A nanobody against a Pirellulaceae carrier domain

How does a binder grip positive charges, exposed backbone and a hydrophobic patch all at once? That was the problem posed by a carrier domain-containing protein from Pirellulaceae, where loops bearing arginine, lysine and serine lay beside nonpolar helical residues.

The target sequence: MNSSEKITEIFAAVFQDLNDERPEEQQLEFDASTPLVGSRSSLDSIEMVTLLVNLETSLSESFGRPIRLSDEKAMSETRSPFKNIATLVAFATKVVETSNDD

The starting nanobody: EVQLLESGGGLVQPGGSLRLSCAASGRTIPFDNMAWFRQAPGKERELVSEIDDGLRANYADSVKGRFTISRDNSKNTLYLQMNSLKPEDTAVYYCNAELITGLRSTQYWGQGTLVTVSS

Structure prediction before any mutation:
């Protein structure tokens, strides 16, 4: 299983935990185009920050090292890596692969 | 400064067609999301159609099959082709654009263009 596939599985589990706390009529699909930030996202800012923190935690545990997704550069990017599920998976994959450092 | 400028509104008979345009100035960066909203007299502003930077589009049920949204990212321009127009489509149509920075969203609005569908 490559890093992208592993990260997608981890993210799907974290995303399901978010859905578990949402009403049945407000369940979100885990799909590449599902928006996470912006006017088309149904996540409020607390939910999005919680999702991001939980994803960082799960990635760090799975890969055995600190994985940070919320650095100053990412937060100032006008082409946000947090826009939707696909962009966040791609960003997390890049972070994991560059943090291998060896 | 970002400014959105709508054009193409006017008076048209039922069954007619109009094409709305929205030109962006002040930035060359493509917006993350663009949309058309409309507001009829005495009604709340409603989403008509939206399109992301990957050209995936959504439509309000009331306009599906009649309206087509499109965008040209190289010109930062949004379009709405409106066919089979009905009197209930009469409204001021607003261009909306969204830029997502980190976890934050900034929205821009045009001044609107009036579409009147009447015999």
């Amino acid at each position: 299983m490559n890093s992208s596939e592993k990260i997608t599985e981890i993210f799907a589990a974290v995303f399901q935990d978010l859905n578990d706390e949402r009403p049945e009529e407000q369940q979100l699909e885990f799909d590449a185009s599902t928006p996470l930030v912006g006017s088309r996202s149904s996540l409020d800012s607390i939910e999005m920050v919680t999702l991001l923190v939980n994803l960082e935690t799960s990635l760090s545990e799975s890969f055995g090292r600190p994985i940070r997704l919320s650095d100053e550069k990412a937060m100032s990017e006008t082409r946000s890596p947090f826009k939707n599920i696909a962009t966040l998976v791609a960003f997390a994959t890049k972070v994991v692969e560059t943090s291998n450092d060896d | 400064e970002v400014q959105l400028l709508e054009s193409g509104g006017g008076l048209v008979q039922p069954g007619g067609s109009l094409r709305l345009s929205c030109a962006a100035s002040g930035r060359t960066i493509p917006f993350d999301n663009m949309a058309w909203f409309r507001q009829a007299p005495g009604k709340e502003r409603e989403l008509v159609s939206e399109i992301d930077d990957g050209l995936r589009a959504n439509y309000a049920d009331s306009v599906k099959g009649r309206f087509t949204i499109s965008r040209d990212n190289s010109k930062n321009t949004l379009y709405l082709q409106m066919n089979s127009l009905k009197p209930e489509d009469t409204a001021v149509y607003y261009c909306n654009a969204e830029l997502i920075t980190g976890l934050r969203s900034t929205q821009y609005w045009g001044q609107g263009t009036l579409v009147t569908v009447s015999s």

Nothing here was measured: the structures were predicted, and every effect on binding was a computed judgment of the modelled interface. Residues were numbered sequentially along each chain, without an antibody scheme.

At the start, acidic residues in the binder's CDR1 and CDR2 loops paired with target R40, R79 and K83, while CDR3 ran along the target's loops to reach its M48, M75 and F82. Each candidate carried mutations in the binder and was compared with the parent, the best design so far.

1. I29V, in CDR1, left predicted binding about the same. Isoleucine had rested against target R79, and the shorter valine only grazed it, so this contact seemed to matter little. The parent stayed.

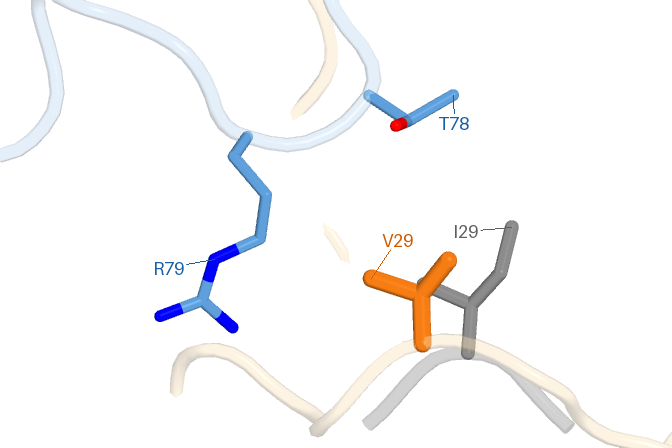
I29V is shown with the old side chain gray, the new one orange, and target T78 and R79 blue. Dashes in these pictures mark polar contacts in a single prediction; some don't hold up in repeat predictions, and the text doesn't count them.

2. N33D in CDR1 with T101R in CDR3 roughly matched the parent in silico and was not kept. Aspartate retained asparagine's contact with target R40 and added salt bridges to R40 and K83. Arginine traded threonine's packing against target S76 and T78 for a hydrogen bond to the S76 backbone, while binder G102 lost its bond to target E77. Gains and losses may have cancelled.

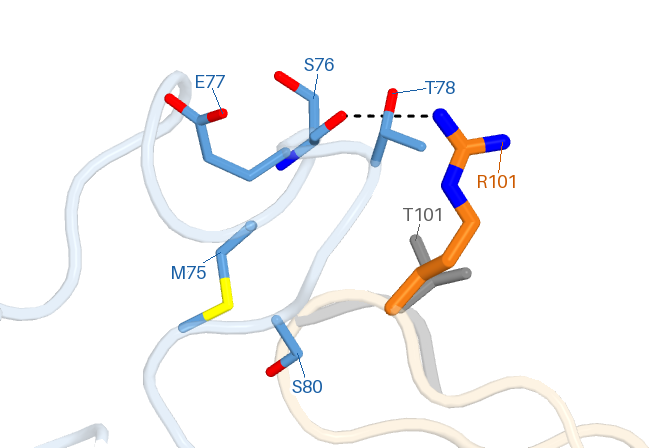
T101R is shown near target S76, E77 and T78.

3. With I100W and G102L, both in CDR3, predicted binding was far weaker. In the parent, I100 had nestled among target V37, G38, S80 and K83, and the G102 backbone had bonded to target E77 and S80. The candidate could not be placed reliably and was dropped. Added bulk at either position may have prevented that close fit.

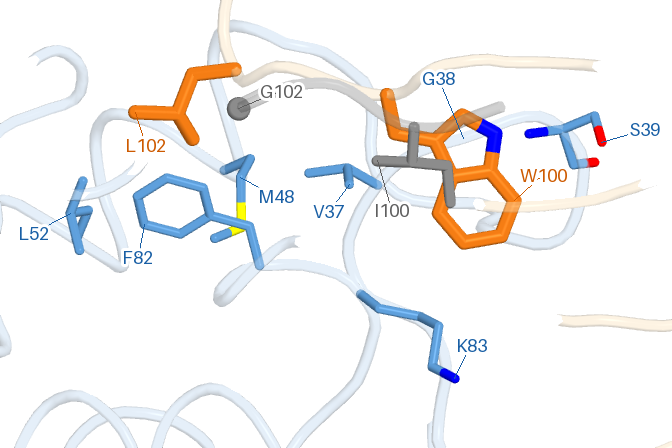
I100W and G102L are shown with target V37, G38, M48, F82 and K83.

4. I29T made no real difference to predicted binding, and the parent stood. The smaller, polar threonine gave up isoleucine's contact with target R79, again suggesting that this CDR1 side chain contributed little.

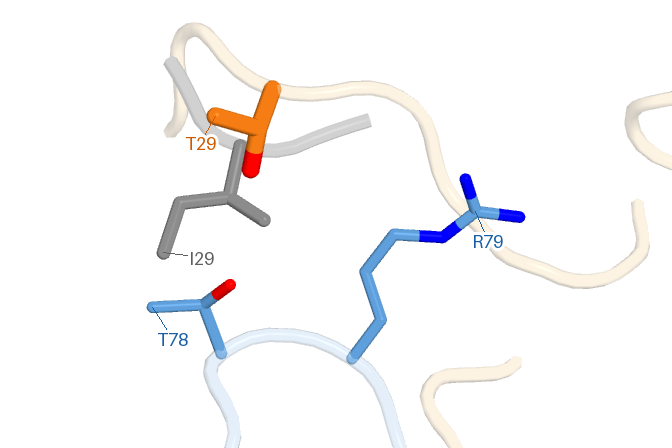
I29T is shown beside target T78 and R79.

5. L103F and S105A, in CDR3, performed about as well as the parent in silico and were set aside. Phenylalanine kept leucine's contacts with target M48, M75 and F82 and also reached target V49 and L52, but the bond from binder G102 to target E77 disappeared. Alanine, like serine, merely brushed target G38. Broader hydrophobic contact brought no evident net gain.

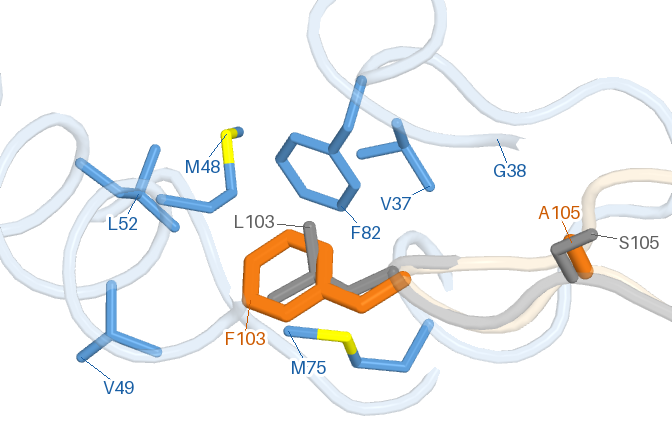
L103F and S105A are shown with target G38, M48, V49, L52, M75 and F82.

6. The candidate with R56L in CDR2 and S105N in CDR3 was expected to be a much weaker binder and was discarded. Arginine had lain against target S33, and serine had skimmed target G38. With no dependable bound structure for the candidate, the contacts could not explain the drop or assign it to either mutation.

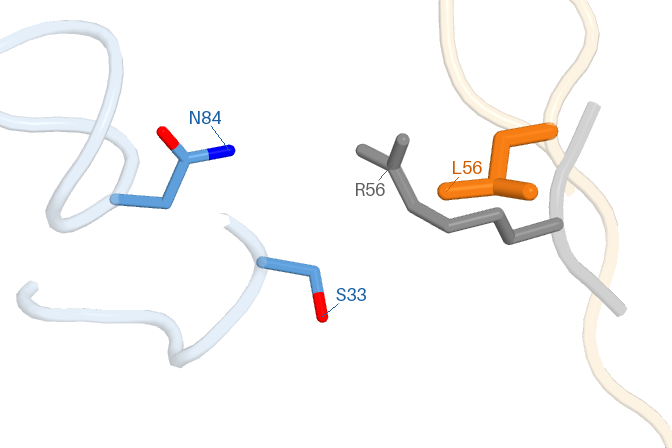
R56L is shown near target S33 and N84.

7. D52L in CDR2 with S105N in CDR3 outperformed the parent in silico, and both were carried forward. Aspartate had lacked a steady partner, whereas leucine packed against target R40, whose long side chain offers nonpolar surface as well as charge. Asparagine settled onto target G38, which serine had hardly reached. Its presence here cast suspicion on R56L in the previous candidate, although binder R56 now lost its contact with target S33 without apparent harm.

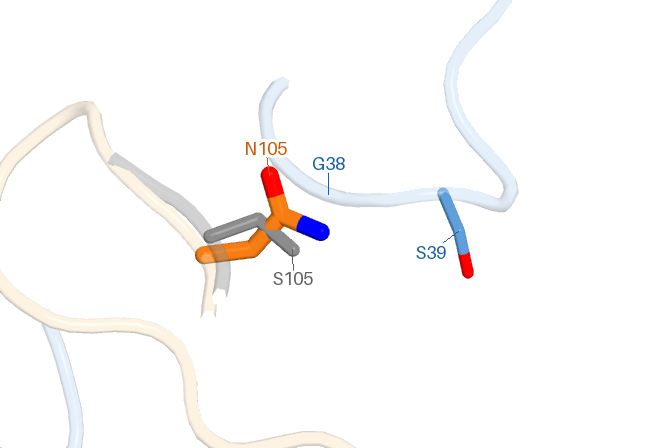
S105N is shown beside target G38 and S39.

8. L52N weakened predicted binding, so leucine stayed. Asparagine is similar in size but polar, and it made no lasting contact where leucine had leaned on target R40. Nonpolar packing seemed to be what this CDR2 position supplied.

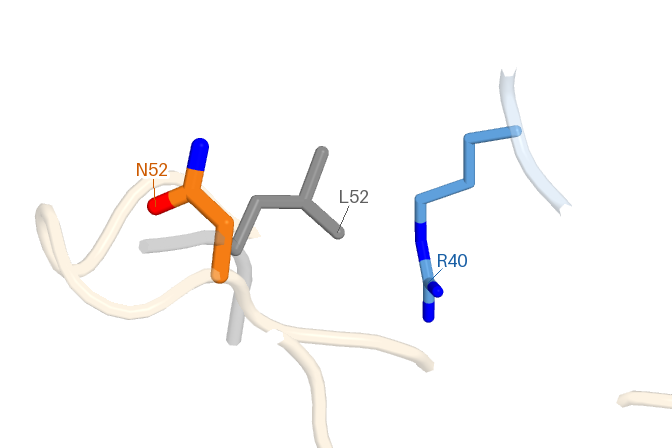
L52N is shown beside target R40.

9. L52D underperformed in silico and was rejected. The restored aspartate now touched target R40 and formed a salt bridge with it, but binder E98 lost its own bridge to R40. The acids may have competed for that arginine, while leucine could pack without competing. Because binder N105 remained, this reversal isolated a benefit from leucine.

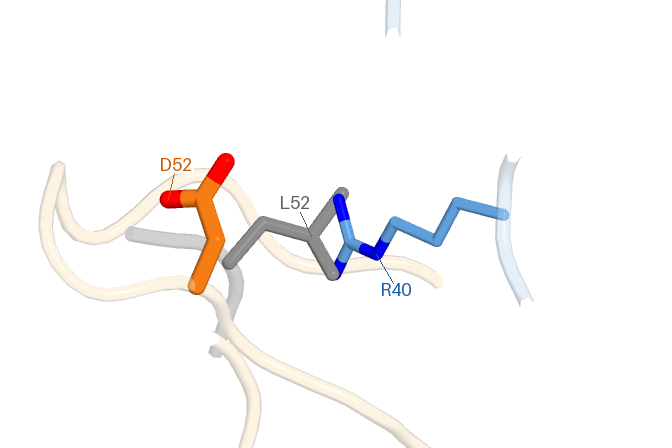
L52D is shown beside target R40.

10. I100R and T101N, in CDR3, made predicted binding far weaker, and neither was kept. Isoleucine had fitted among target V37, G38, S80 and K83, with threonine against target S76 and T78. No trustworthy complex emerged for the candidate. A positive charge near target K83 was a plausible cause, but the mutations were not separated.

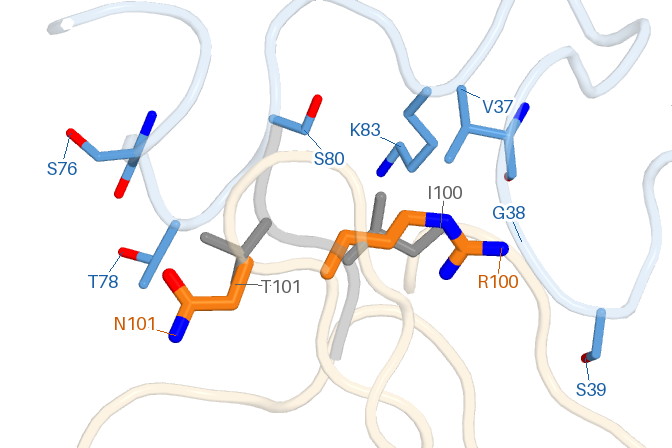
I100R and T101N are laid onto the parent's pose, near target V37, S76, T78 and K83.

11. With N33D alone, predicted binding was stronger, and this candidate became the parent. Asparagine had packed against target R40; aspartate instead formed a salt bridge with target K83, which binder D32 relinquished. Position 33 may have been the better place in CDR1 from which to meet that lysine. The tie in candidate 2 could have reflected either T101R or the different parent.

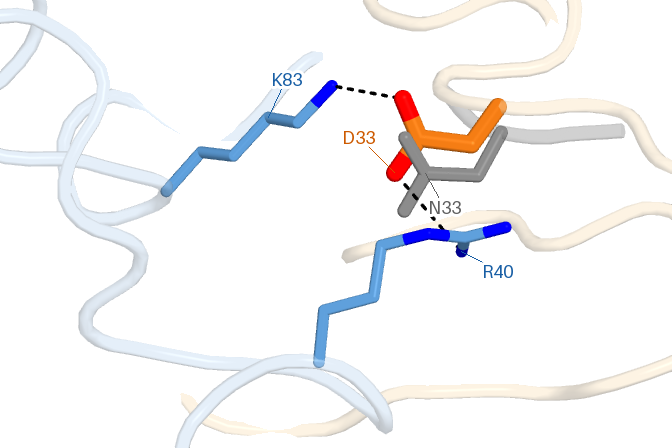
N33D is shown with target R40 and K83.

12. L99H left predicted binding essentially unchanged and was not adopted. Although this CDR3 position lay between two interface residues, neither leucine nor histidine engaged the target consistently.

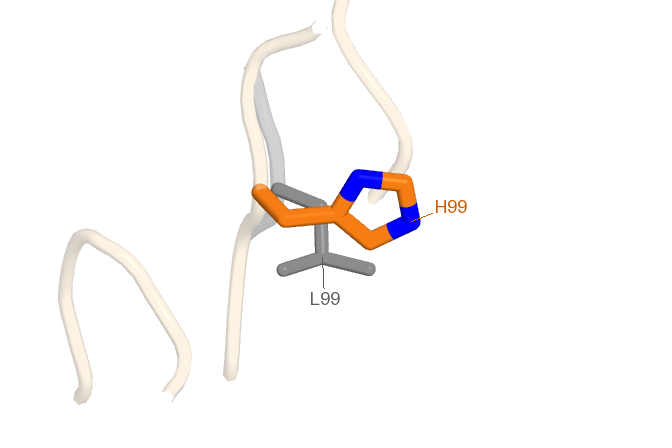
L99H is shown with no target residue close enough to draw.

13. D33Y gave a candidate expected to be a weaker binder, so aspartate remained. Tyrosine lay against target R40 and K83 but could not form a salt bridge. Binder D32 switched from target R79 back to K83, and binder I100 lost its contact with target G38 and its backbone bond to S80. A small acid apparently suited this basic spot better than a bulky ring.

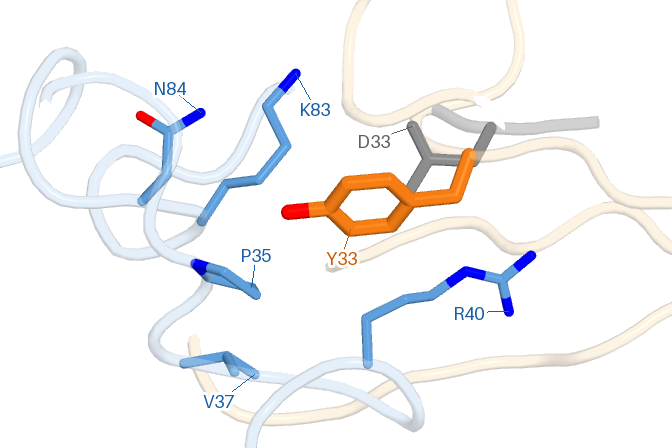
D33Y is shown among target V37, R40, K83 and N84.

14. E98H with N105T, in CDR3, underperformed by a wide margin in silico and was dropped. Glutamate had hydrogen-bonded to the backbone and side chain of target S39 and paired with target R40, while asparagine had rested on target G38. The candidate had no credible bound arrangement. Histidine probably could not reproduce the carboxylate's network, though N105T may have contributed.

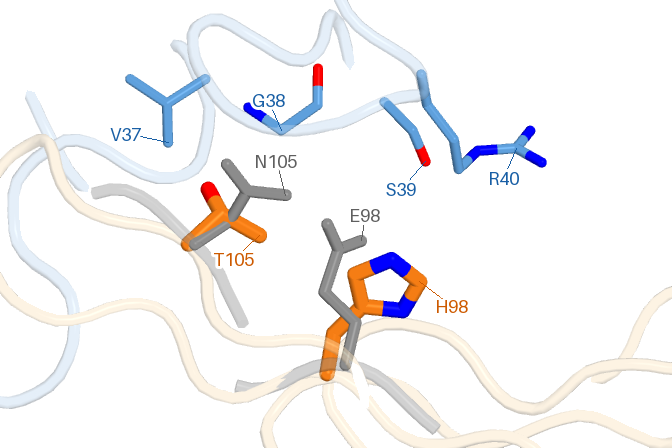
E98H and N105T are shown with target G38, S39 and R40.

15. L99H and I100M, in CDR3, came out about level with the parent in silico and did not replace it. Histidine again found no steady partner. Methionine kept isoleucine's contacts with target V37, G38 and K83 and the backbone bond to S80, though it no longer packed against S80. A flexible nonpolar side chain seemed an adequate substitute.

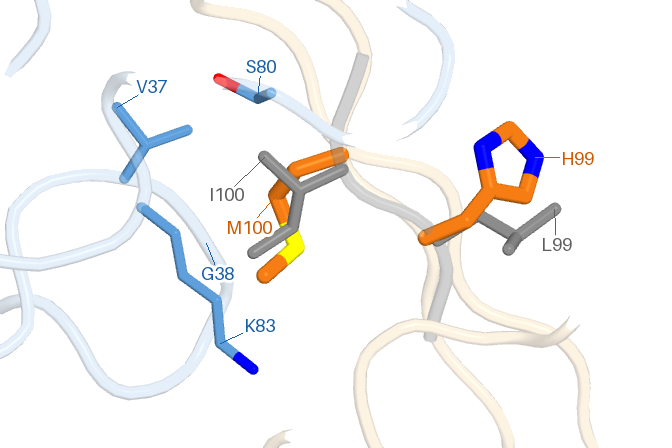
I100M and L99H are shown with target V37, G38, S80 and K83.

16. After G102F, in CDR3, predicted binding was weaker, and glycine was retained. Phenylalanine reached target S70, A74, M75 and F82 and kept the bond to S80, but lost glycine's backbone bond to target E77. Binder T101 and L103 also came away from target S76 and M75, respectively. The ring appeared to gain its contacts at its neighbours' expense.

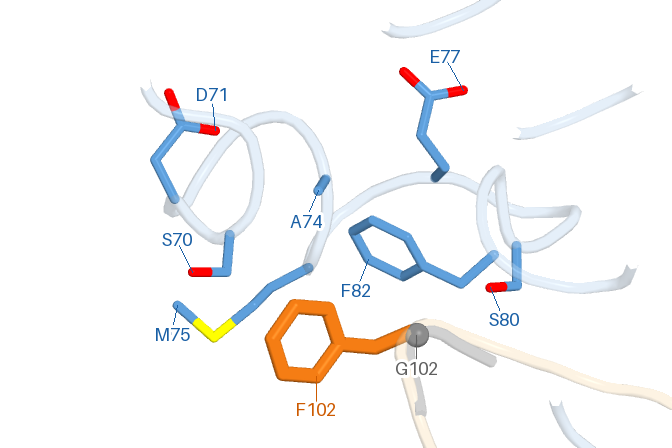
G102F is shown among target S70, A74, M75, E77 and F82.

The best design overall was candidate 11, which carried N33D, D52L and S105N. It was expected to be a stronger binder than the starting nanobody, and its interface was predicted with confidence.

Its sequence: EVQLLESGGGLVQPGGSLRLSCAASGRTIPFDDMAWFRQAPGKERELVSEILDGLRANYADSVKGRFTISRDNSKNTLYLQMNSLKPEDTAVYYCNAELITGLRNTQYWGQGTLVTVSS

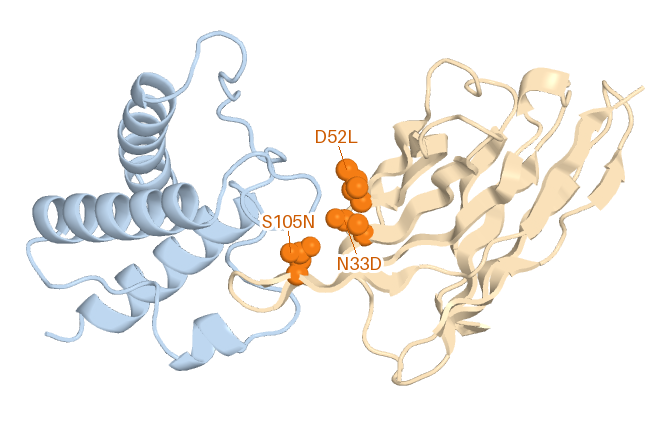
The final complex is shown with the target pale blue, the binder pale orange, and side chains changed from the start as orange spheres.

So what did this target want? The predictions favored binder acids facing its basic residues: D32 at target R79, D33 and D53 at target K83, and E50 and E98 at target R40, with E98 also bonding to target S39. At binder position 52, however, they preferred leucine against target R40 to aspartate or asparagine.

In CDR3, they favored isoleucine or methionine at 100, glycine at 102 for close backbone pairing, and leucine or phenylalanine at 103 against target M48, M75 and F82. Binder N105 lay on target G38, though its own benefit was never isolated, and binder positions 29 and 99 tolerated the changes tried. The predictions argued against tyrosine at 33 and phenylalanine at 102. From paired mutations only, they also suggested avoiding tryptophan or arginine at 100 and leaving binder R56 and E98 in place.